User: My target is the subtilisin-like protease fibronectin type-III domain-containing protein from Pentapetalae, possibly one domain of it. I also have a nanobody to start from. Numbering runs straight along each chain.
Target: MDFTCDSNKNYRVEDFNYPSFSVGIFTAEGNNNITGPTTVKYTRTLTNVGTPATYKVSVPTQTPSVKILVEPKSLSFTRPYEKKTYTVTFVASPMTSRTNSFGRLEWSDGKHIVSSPIAIFWY
Starting nanobody: EVQLVESGGGLVQPGGSLRLSCVGSGRLSRNYVVGWYRQAPGQEPEFLARILLEDKIQYADSVKGRFTISRDLAKSTVYLQMDYLKPEDTAVYYCNAYNVWTKKDAWGQGTQVTVSS

Here is the predicted structure of the unmutated complex.
């Protein structure tokens, strides 16, 4: 985890590792069940701490319950400490309450991988 | 397993207020979804309010605007402030803590709330 920043200086969160994306999906609103997909969008920043490189995103673990869309699919860095943003859109199918889905999002230049854990909870 | 103890129930006149407390024996950290439920005699249990991960809050329509859920993590306590109480709010009120990682529930023993004219 060295490319985005000095991974040796990342803050530790409590006794459990907190996912980079913690996504909550309601299964009902008032007395009515939610029957269609729920869309949630996040913006994040990737920081280059190394040499010029082009990073491509992948989501190597997917379930049919959640579609994960990332834009842009590629980030090119030409300078140290350059920052670029990306968006992640989660399109969650209706699921029963207390369903969980776990995965990760990866940015890679072929040599280095920056991994962001994903946890999705249906309430 | 965390153990839960409810308190703050009692007899109150219509239009009055009560604050219920739910104290956990261990840490009610952000890993728990903590909520309030009630059951009146001869009725099905009813969801009232819950605090989700990242402090998202959900209320049942029947209590929205009158009840307020809050949490004090340092005291391992979740509160239900109940305002403008009505006779139909009479029930045993239960606290539940659901650990999203283990998928296990803990329930309190309940506290009686009676709203009588």
């Amino acid at each position: 985890m060295d490319f985005t920043c000095d991974s040796n200086k990342n803050y530790r969160v409590e006794d459990f590792n907190y996912p980079s994306f913690s996504v909550g999906i309601f299964t009902a609103e008032g007395n009515n069940n939610i029957t269609g997909p729920t869309t949630v969008k996040y913006t994040r920043t990737l920081t280059n701490v190394g040499t010029p490189a082009t990073y491509k995103v992948s989501v190597p673990t997917q379930t049919p319950s959640v579609k994960i869309l990332v834009e842009p699919k590629s980030l090119s860095f030409t300078r140290p400490y350059e920052k670029k943003t990306y968006t992640v859109t989660f399109v969650a199918s209706p699921m029963t309450s207390r369903t969980n889905s776990f995965g990760r999002l990866e940015w890679s230049d072929g040599k280095h991988i920056v991994s962001s854990p994903i946890a999705i909870f249906w309430y | 397993e965390v153990q839960l103890v409810e308190s703050g129930g009692g007899l109150v006149q219509p239009g009055g207020s009560l604050r219920l407390s739910c104290v956990g024996s261990g840490r009610l950290s952000r890993n728990y979804v903590v909520g309030w439920y009630r059951q009146a005699p001869g009725q099905e249990p009813e969801f009232l309010a819950r605090i989700l991960l990242e402090d998202k809050i959900q209320y049942a329509d029947s209590v929205k605007g009158r009840f307020t859920i809050s949490r004090d993590l340092a005291k391992s306590t979740v509160y239900l402030q109940m305002d403008y109480l009505k006779p139909e709010d009479t029930a045993v009120y239960y606290c539940n803590a659901y650990n999203v990682w283990t998928k296990k529930d803990a329930w309190g023993q309940g506290t009686q709330v009676t709203v009588s004219s």
What does the binding site look like?

Model: It is mostly a β-strand surface. Target strands supply Ser22, Val23, Gly24, Phe26, Val40, Tyr42, Arg98, Asn100, Phe102, Ala119, Phe121 and Tyr123, and loops add Phe3, Cys5, Glu29 and Asn32. So there is a greasy, aromatic patch with a positive charge at Arg98 and a negative one at Glu29. Both the structures and the changes in binding discussed here are computed by a model that scores predicted interfaces; none is measured.

User: Round one is L52F, in the nanobody's CDR2. Does it make the association less stable?

Model: No, the complex is predicted to become far more stable, so Phe52 joins the working design. The starting nanobody has no settled pose, so there are no old contacts to compare. In the new model, Phe52 lies against target Gly24, Phe26, Phe121 and Tyr123. An aromatic ring probably suits this patch better than leucine.

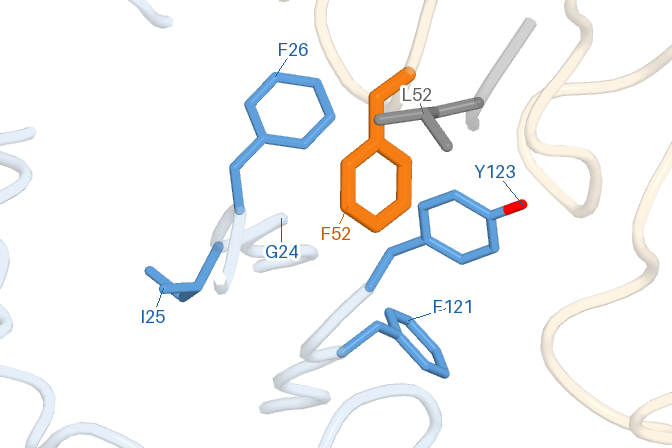
Close-up of L52F, with the old side chain gray, the new one orange and target residues including Gly24, Phe26, Phe121 and Tyr123 blue. Throughout, dashed lines are the polar contacts of just the one model drawn; a bond that most other predictions lack is treated as absent in the text.

User: Next is a CDR2 pair, F52L with K56T. Can I order it without worrying about losing binding?

Model: No, a large predicted drop makes that a poor bet, and the working design stays put. Leu52 keeps Phe26 and Tyr123 but loses Gly24 and Phe121. Lys56 had hydrogen-bonded to the backbone of Gly24 and touched Phe26; Thr56 keeps only Phe26. The smaller, non-aromatic Leu52 probably covers the patch less well, though the pair cannot be separated. The pose also shifts, costing binder Arg50 and Leu53 some contacts.

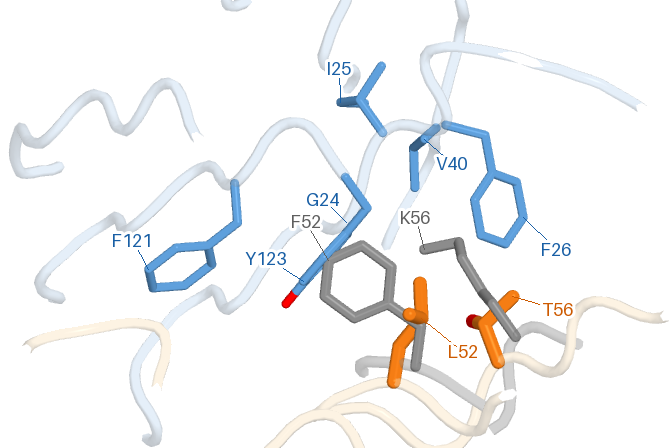
Close-up of F52L and K56T near target Gly24, Phe26, Phe121 and Tyr123.

User: Moving to CDR3, is the interaction likely to be reinforced by K103L?

Model: No, it is likely to be badly undermined, and Lys103 stays. Its side chain hydrogen-bonds to the backbone of target Arg98. Leucine has a nonpolar side chain that cannot form that bond, which may be why the model finds no settled pose.

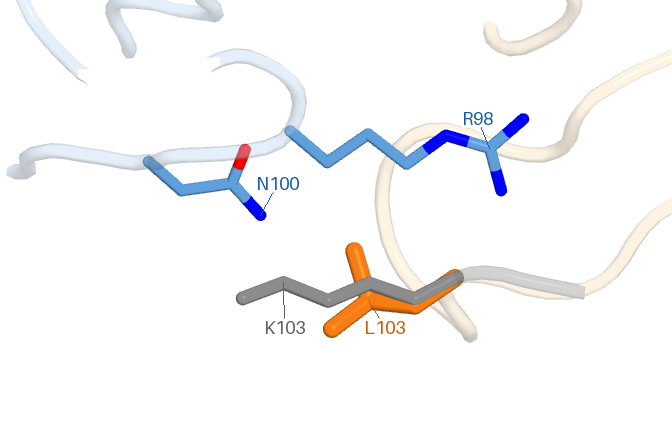
Close-up of K103L, laid onto the earlier design's pose, near target Arg98 and Asn100.

User: Would E54S in CDR2 and D105G in CDR3 together make the complex less stable?

Model: Yes, much less stable by the model's reckoning, so neither substitution is kept. In the working design, Glu54 hydrogen-bonds to target Tyr42 and rests against it, while Asp105 forms a salt bridge with Arg98. Glycine has no side chain to carry a charge, so losing that salt bridge probably hurts. How much E54S adds is unknown.

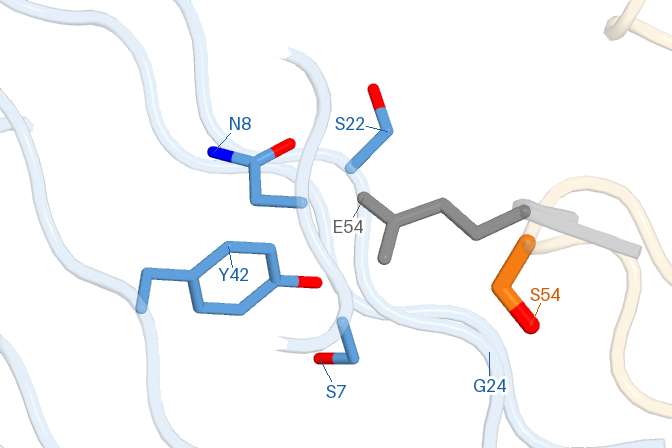
Close-up of E54S, laid onto the earlier design's pose, near target Ser22, Gly24 and Tyr42.

User: What about K56P in CDR2 with K103Q in CDR3? Is that pair safe to order?

Model: On the predictions, yes: binding should improve, by a clear margin, and both substitutions enter the working design. Gln103 keeps the side-chain hydrogen bond to the backbone of Arg98, as a polar side chain can. Pro56 loses the bond to Gly24 but still touches Phe26. The pose shifts: binder Asp55 gains a hydrogen bond to Tyr123, while Arg50, Phe52 and Leu53 each lose a contact. This mixed tally does not really explain the gain.

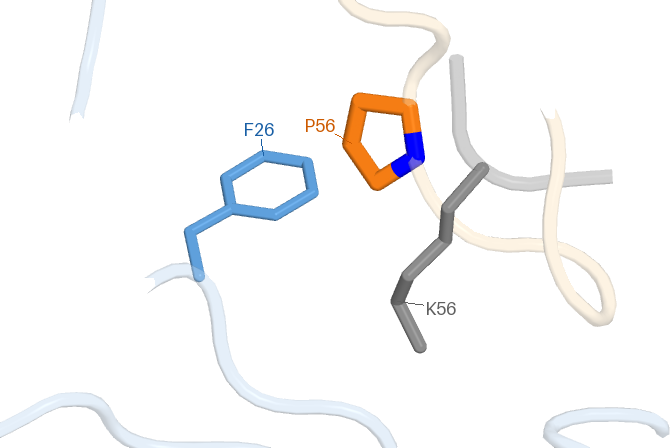
Close-up of K56P near target Phe26, with the old binder laid onto the new pose.

User: Does pairing N31Q in CDR1 with V100I in CDR3 look likely to strengthen the interaction?

Model: No, the prediction is a severe weakening, and the working design is unchanged. Asn31 has no lasting contact with the target. Val100 lies against Phe121, and its backbone hydrogen-bonds to target Asn100. Isoleucine is slightly larger and may crowd a snug spot, but the contacts do not prove it, and N31Q changed too.

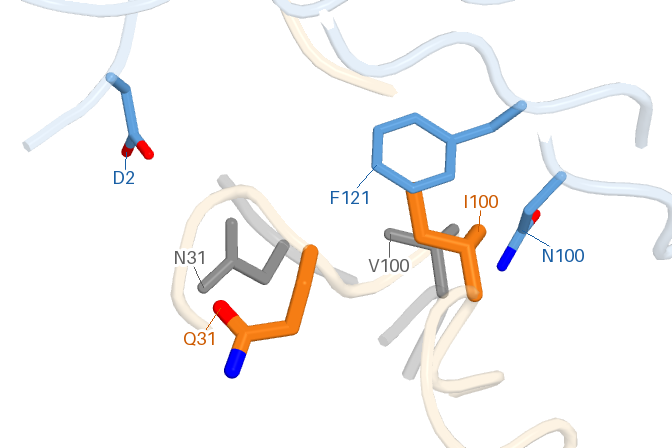
Close-up of V100I and N31Q, laid onto the earlier design's pose, near target Asp2, Asn100 and Phe121.

User: Now D55Q alone, in CDR2. Is the association less stable with it?

Model: No, predicted stability is about the same, so the substitution is not carried forward. Asp55 touches Phe26 and Tyr123 and hydrogen-bonds to Tyr123. Gln55 gives those up, but its side chain bonds to the backbone of Gly24 and rests there. One polar contact seems to stand in for another.

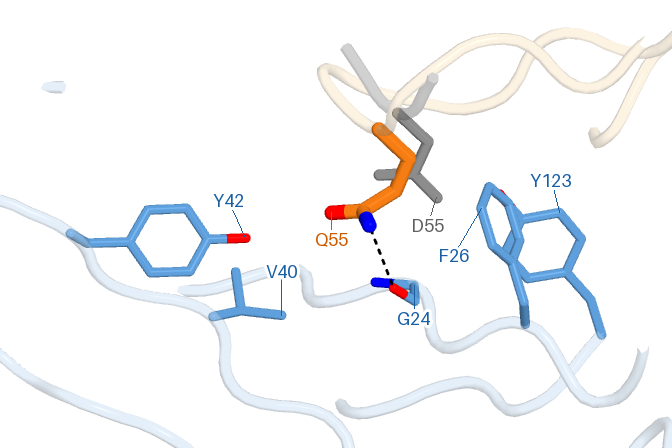
Close-up of D55Q near target Gly24, Phe26 and Tyr123.

User: Could I order Y98W, in CDR3, and expect to keep binding?

Model: No, binding is expected to fall sharply, and Tyr98 remains. It lies against target Arg98, but with tryptophan the model has no settled pose. Tryptophan is also aromatic, so the ring alone is evidently not enough; its greater bulk may be the problem.

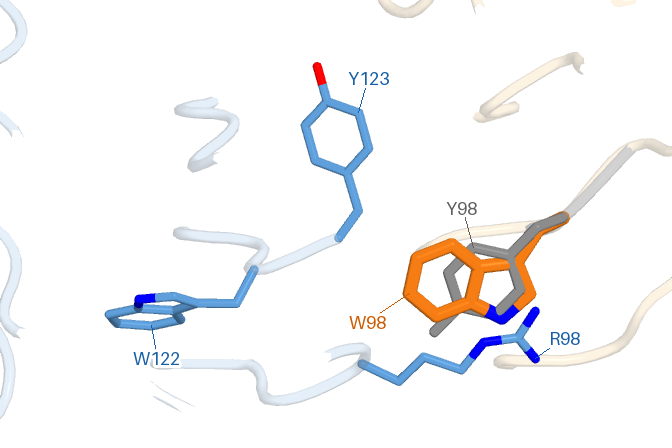
Close-up of Y98W, laid onto the earlier design's pose, near target Arg98, Trp122 and Tyr123.

User: And D55Y in CDR2 plus Q103N in CDR3: is the interface likely to be reinforced?

Model: It is likely to be heavily undermined, according to the model, so both old residues stay. Asp55 had its contacts with Phe26 and Tyr123, and Gln103 its side-chain bond to the backbone of Arg98. Asparagine is polar like glutamine but shorter, so it may not reach. Tyr55 is far bulkier than aspartate, and either change could be to blame.

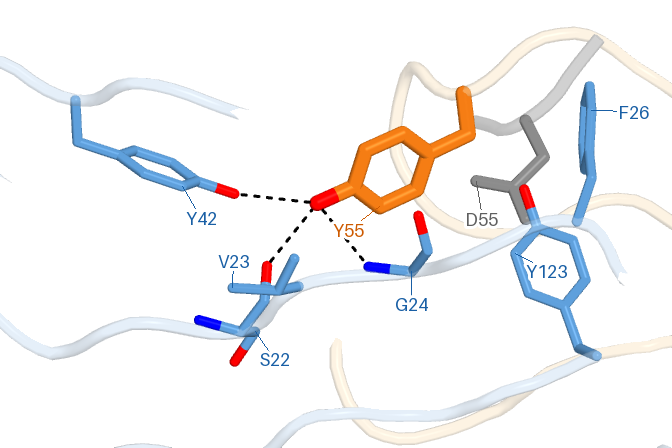
Close-up of D55Y near target Gly24, Phe26, Tyr42 and Tyr123.

User: Does combining R50L in CDR2 with V100D in CDR3 destabilize the complex?

Model: Yes, strongly, in the model's estimate, and the working design stands. Arg50 rests on target Tyr123, and Val100 on Phe121. Placing aspartate's negative charge against a greasy phenylalanine is probably costly, though R50L may contribute.

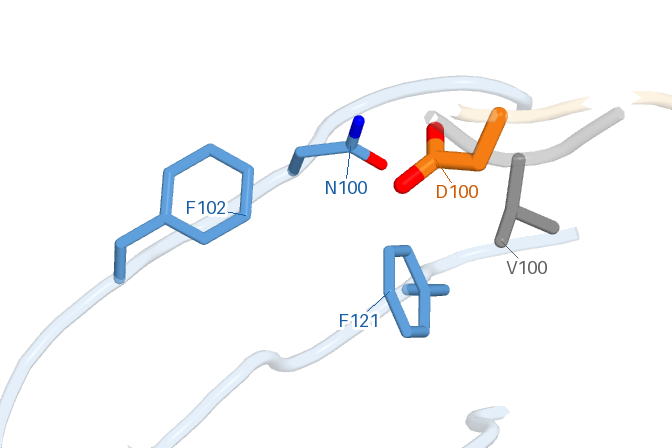
Close-up of V100D, laid onto the earlier design's pose, near target Asn100, Phe102 and Phe121.

User: Two leucines in CDR2, F52L and P56L: can I count on binding holding?

Model: No, a steep loss is predicted, so Phe52 and Pro56 stay. Phe52 now touches Gly24, Phe121 and Tyr123, and Pro56 touches Phe26. Leucine again takes the ring away from the aromatic patch, which probably matters, but P56L's share is unknown.

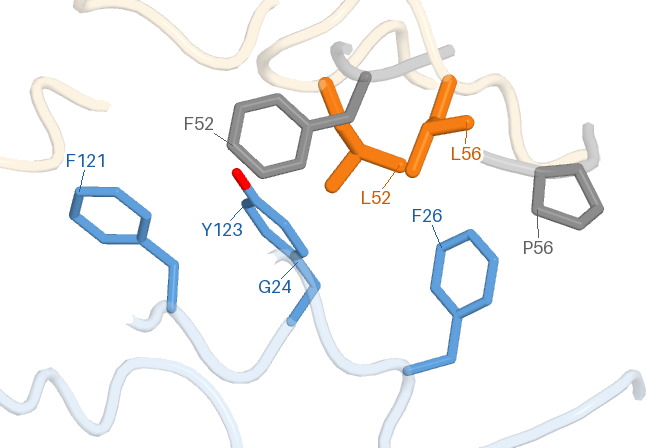
Close-up of F52L and P56L near target Gly24, Phe26, Phe121 and Tyr123.

User: Try F52L with W101F, the latter in CDR3. Will the interaction be reinforced?

Model: Far from it: the model expects it to be much weaker, and nothing carries over. Trp101 spans target Phe102, Ala119 and Phe121, while Phe52 covers Gly24, Phe121 and Tyr123. Both replacements are smaller, so the greasy surface is probably less well filled. The round cannot say which matters more.

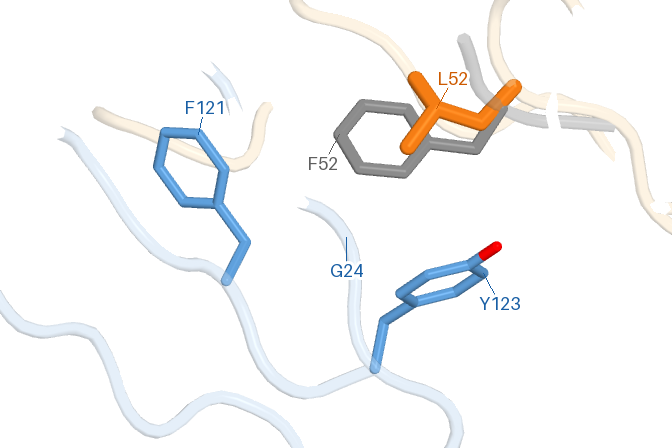
Close-up of F52L, laid onto the earlier design's pose, near target Gly24, Phe121 and Tyr123.

User: D55Q returns, now with R50K, both in CDR2. Less stable?

Model: No, the association is predicted to be clearly more stable, and both substitutions join the working design. Lys50 keeps Tyr123 and adds Phe26 and Glu29, while Gln55 rests on Gly24. The pose shifts so that framework Tyr37 hydrogen-bonds to Glu29 and Phe47 touches it. Pro56 leaves Phe26, and Gln58 loses a bond to the backbone of Ala28. Lysine's positive charge near Glu29 probably helps. D55Q alone changed little, so R50K or the combination is the likelier source.

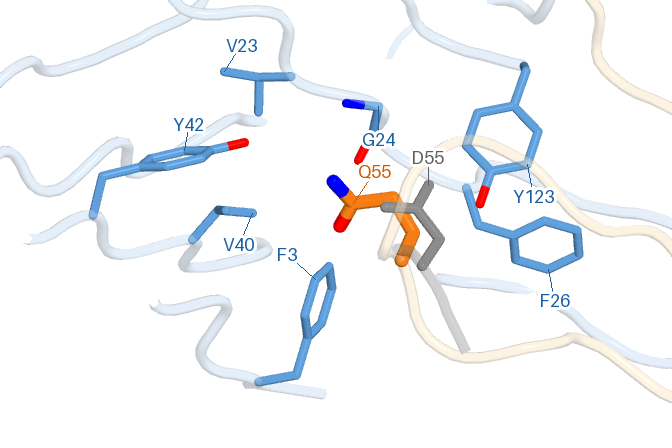
Close-up of D55Q near target Phe3, Gly24, Phe26, Tyr42 and Tyr123.

User: Can I order L53T, in CDR2, without risking binding?

Model: No, binding is predicted to drop a long way, so Leu53 stays. It rests on target Ser22, whereas Thr53 only grazes Ser22 and Gly24. The pose shifts: Asn31, Val33 and Pro56 gain contacts, but Tyr37 and Phe47 lose Glu29. Threonine is smaller and more polar, which probably weakens its hold here.

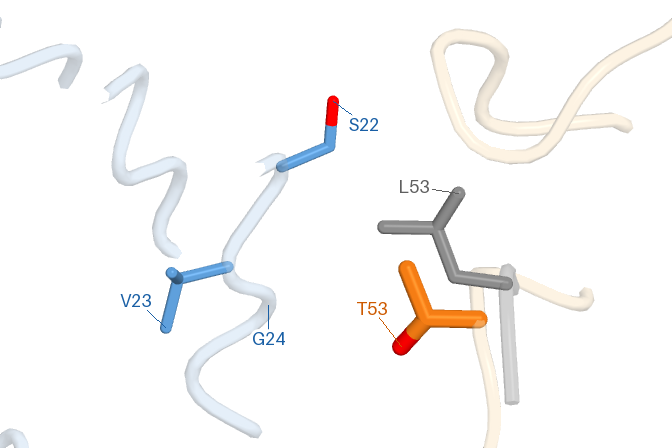
Close-up of L53T near target Ser22, Val23 and Gly24.

User: Is the interaction likely to gain from E54P and Y59L, both in CDR2?

Model: No, a major weakening is forecast, and the working design is kept. Glu54 now only grazes target Cys5, and Tyr59 hydrogen-bonds to Asn32 through its backbone. Leucine has that backbone too, so the contacts do not explain the loss. Proline's rigidity might disturb the loop, but that is a guess.

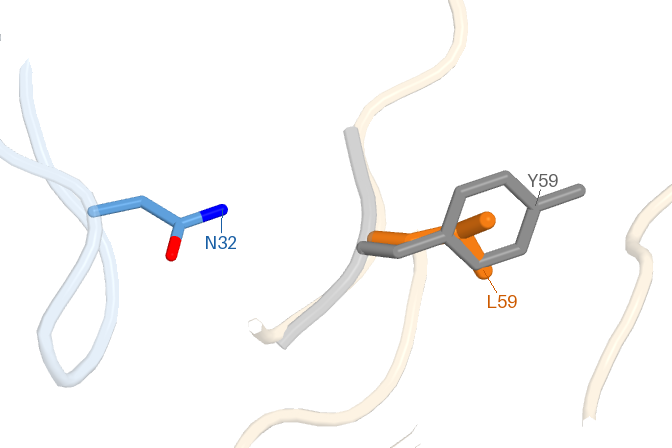
Close-up of Y59L, laid onto the earlier design's pose, near target Asn32.

User: Would P56V in CDR2 with Y98M in CDR3 leave the complex less stable?

Model: Yes, the computed stability falls dramatically, and both residues stay as they were. Pro56 now rests on target Phe3, and Tyr98 on Arg98. Methionine has no aromatic ring to set against Arg98, a plausible reason, though P56V may share the blame.

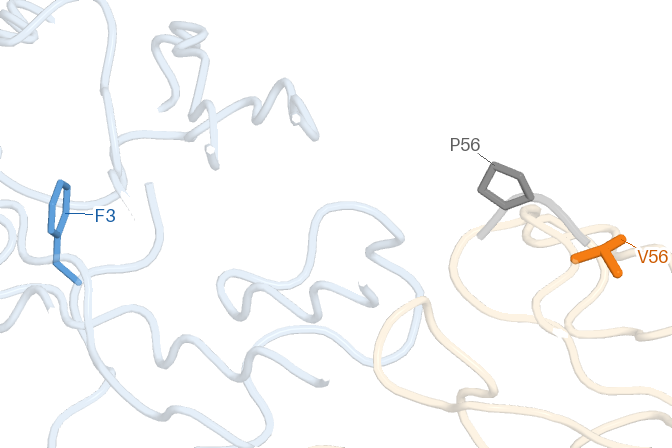
Close-up of P56V near target Phe3.

User: Neighbors in CDR2 this time, F52Y and L53I. Is binding safe?

Model: No, it is predicted to suffer greatly, so neither is adopted. Tyr52 gains a hydrogen bond to target Ser22 and keeps Gly24 and Tyr123, but loses Phe121. Ile53 has no lasting contact where Leu53 touched Ser22. As the pose shifts, Lys50 loses Glu29 and Tyr59 its bond to Asn32. Tyrosine's added polarity may suit the greasy patch poorly, but the two effects are entangled.

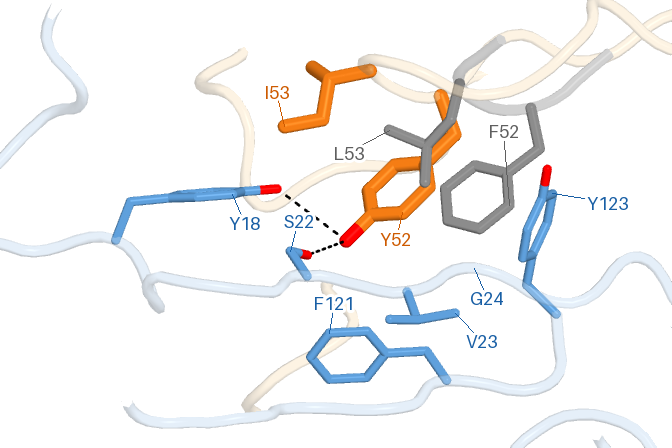
Close-up of F52Y and L53I near target Ser22, Gly24, Phe121 and Tyr123.

User: Does P56N in CDR2 with Y98K in CDR3 look like a reinforcement?

Model: No, the prediction is a profound weakening, and the working design holds. Pro56 loses its modelled place on Phe3, and Tyr98 its place on Arg98. Lysine would put a positive charge beside another, which probably repels, though P56N is not cleared.

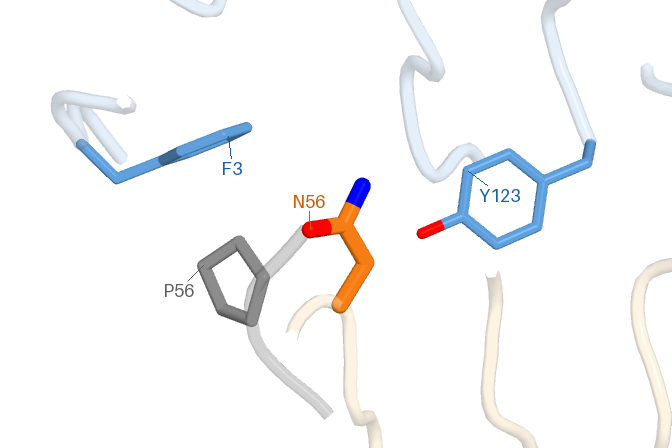
Close-up of P56N, laid onto the earlier design's pose, near target Phe3 and Tyr123.

User: And E54W in CDR2 with W101I in CDR3: a less stable association?

Model: Yes, plainly less stable by prediction, and neither is kept. Ile101 still touches Phe121 but loses Phe102 and Ala119, probably because it is smaller than tryptophan. Trp54 finds no lasting contact, and Lys50 loses Glu29 as the pose shifts. The two changes cannot be weighed separately.

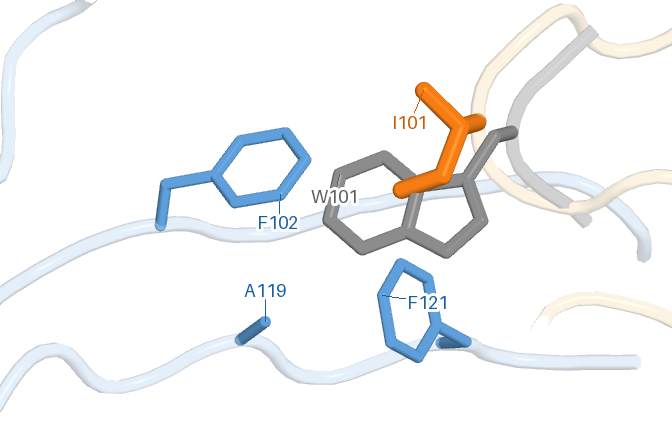
Close-up of W101I near target Phe102, Ala119 and Phe121.

User: So which design comes out on top?

Model: The one set by R50K with D55Q, which also carries L52F, K56P and K103Q. It is predicted to bind far better than the start, with a confident modelled interface.
Best design: EVQLVESGGGLVQPGGSLRLSCVGSGRLSRNYVVGWYRQAPGQEPEFLAKIFLEQPIQYADSVKGRFTISRDLAKSTVYLQMDYLKPEDTAVYYCNAYNVWTQKDAWGQGTQVTVSS

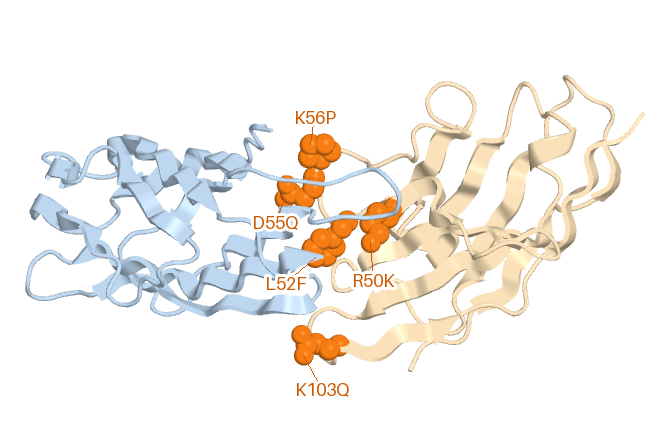
The whole final complex, with the target pale blue, the binder pale orange and the side chains that differ from the start shown as orange spheres.

User: What does this target want from a binder?

Model: The predictions favor aromatic side chains over its greasy strands. Position 52 wants phenylalanine: leucine looks worse in every comparison, including the one where it is the only difference, and tyrosine fails alongside L53I. Keep tryptophan at 101, since phenylalanine and isoleucine both lose, though only in pairs. Valine at 100 also looks best left alone, with the same caveat.

Around target Arg98, keep Tyr98: tryptophan fails by itself, methionine and lysine in pairs. Asp105 supplies a salt bridge that is probably worth keeping. Position 103 needs a polar side chain that reaches the backbone of Arg98. Lysine and glutamine both do; leucine fails alone, and asparagine in a pair.

In CDR2, lysine at 50 suits Glu29, though its gain came with D55Q, while leucine there fails in a pair. Keep Leu53, because threonine fails alone. Position 55 tolerates aspartate or glutamine, but bulky tyrosine is a risk. Proline at 56 arrived with a gain, and every later replacement sits in a losing pair. Changes at 54 and 59 also appear only in losing pairs, so treat those positions with caution.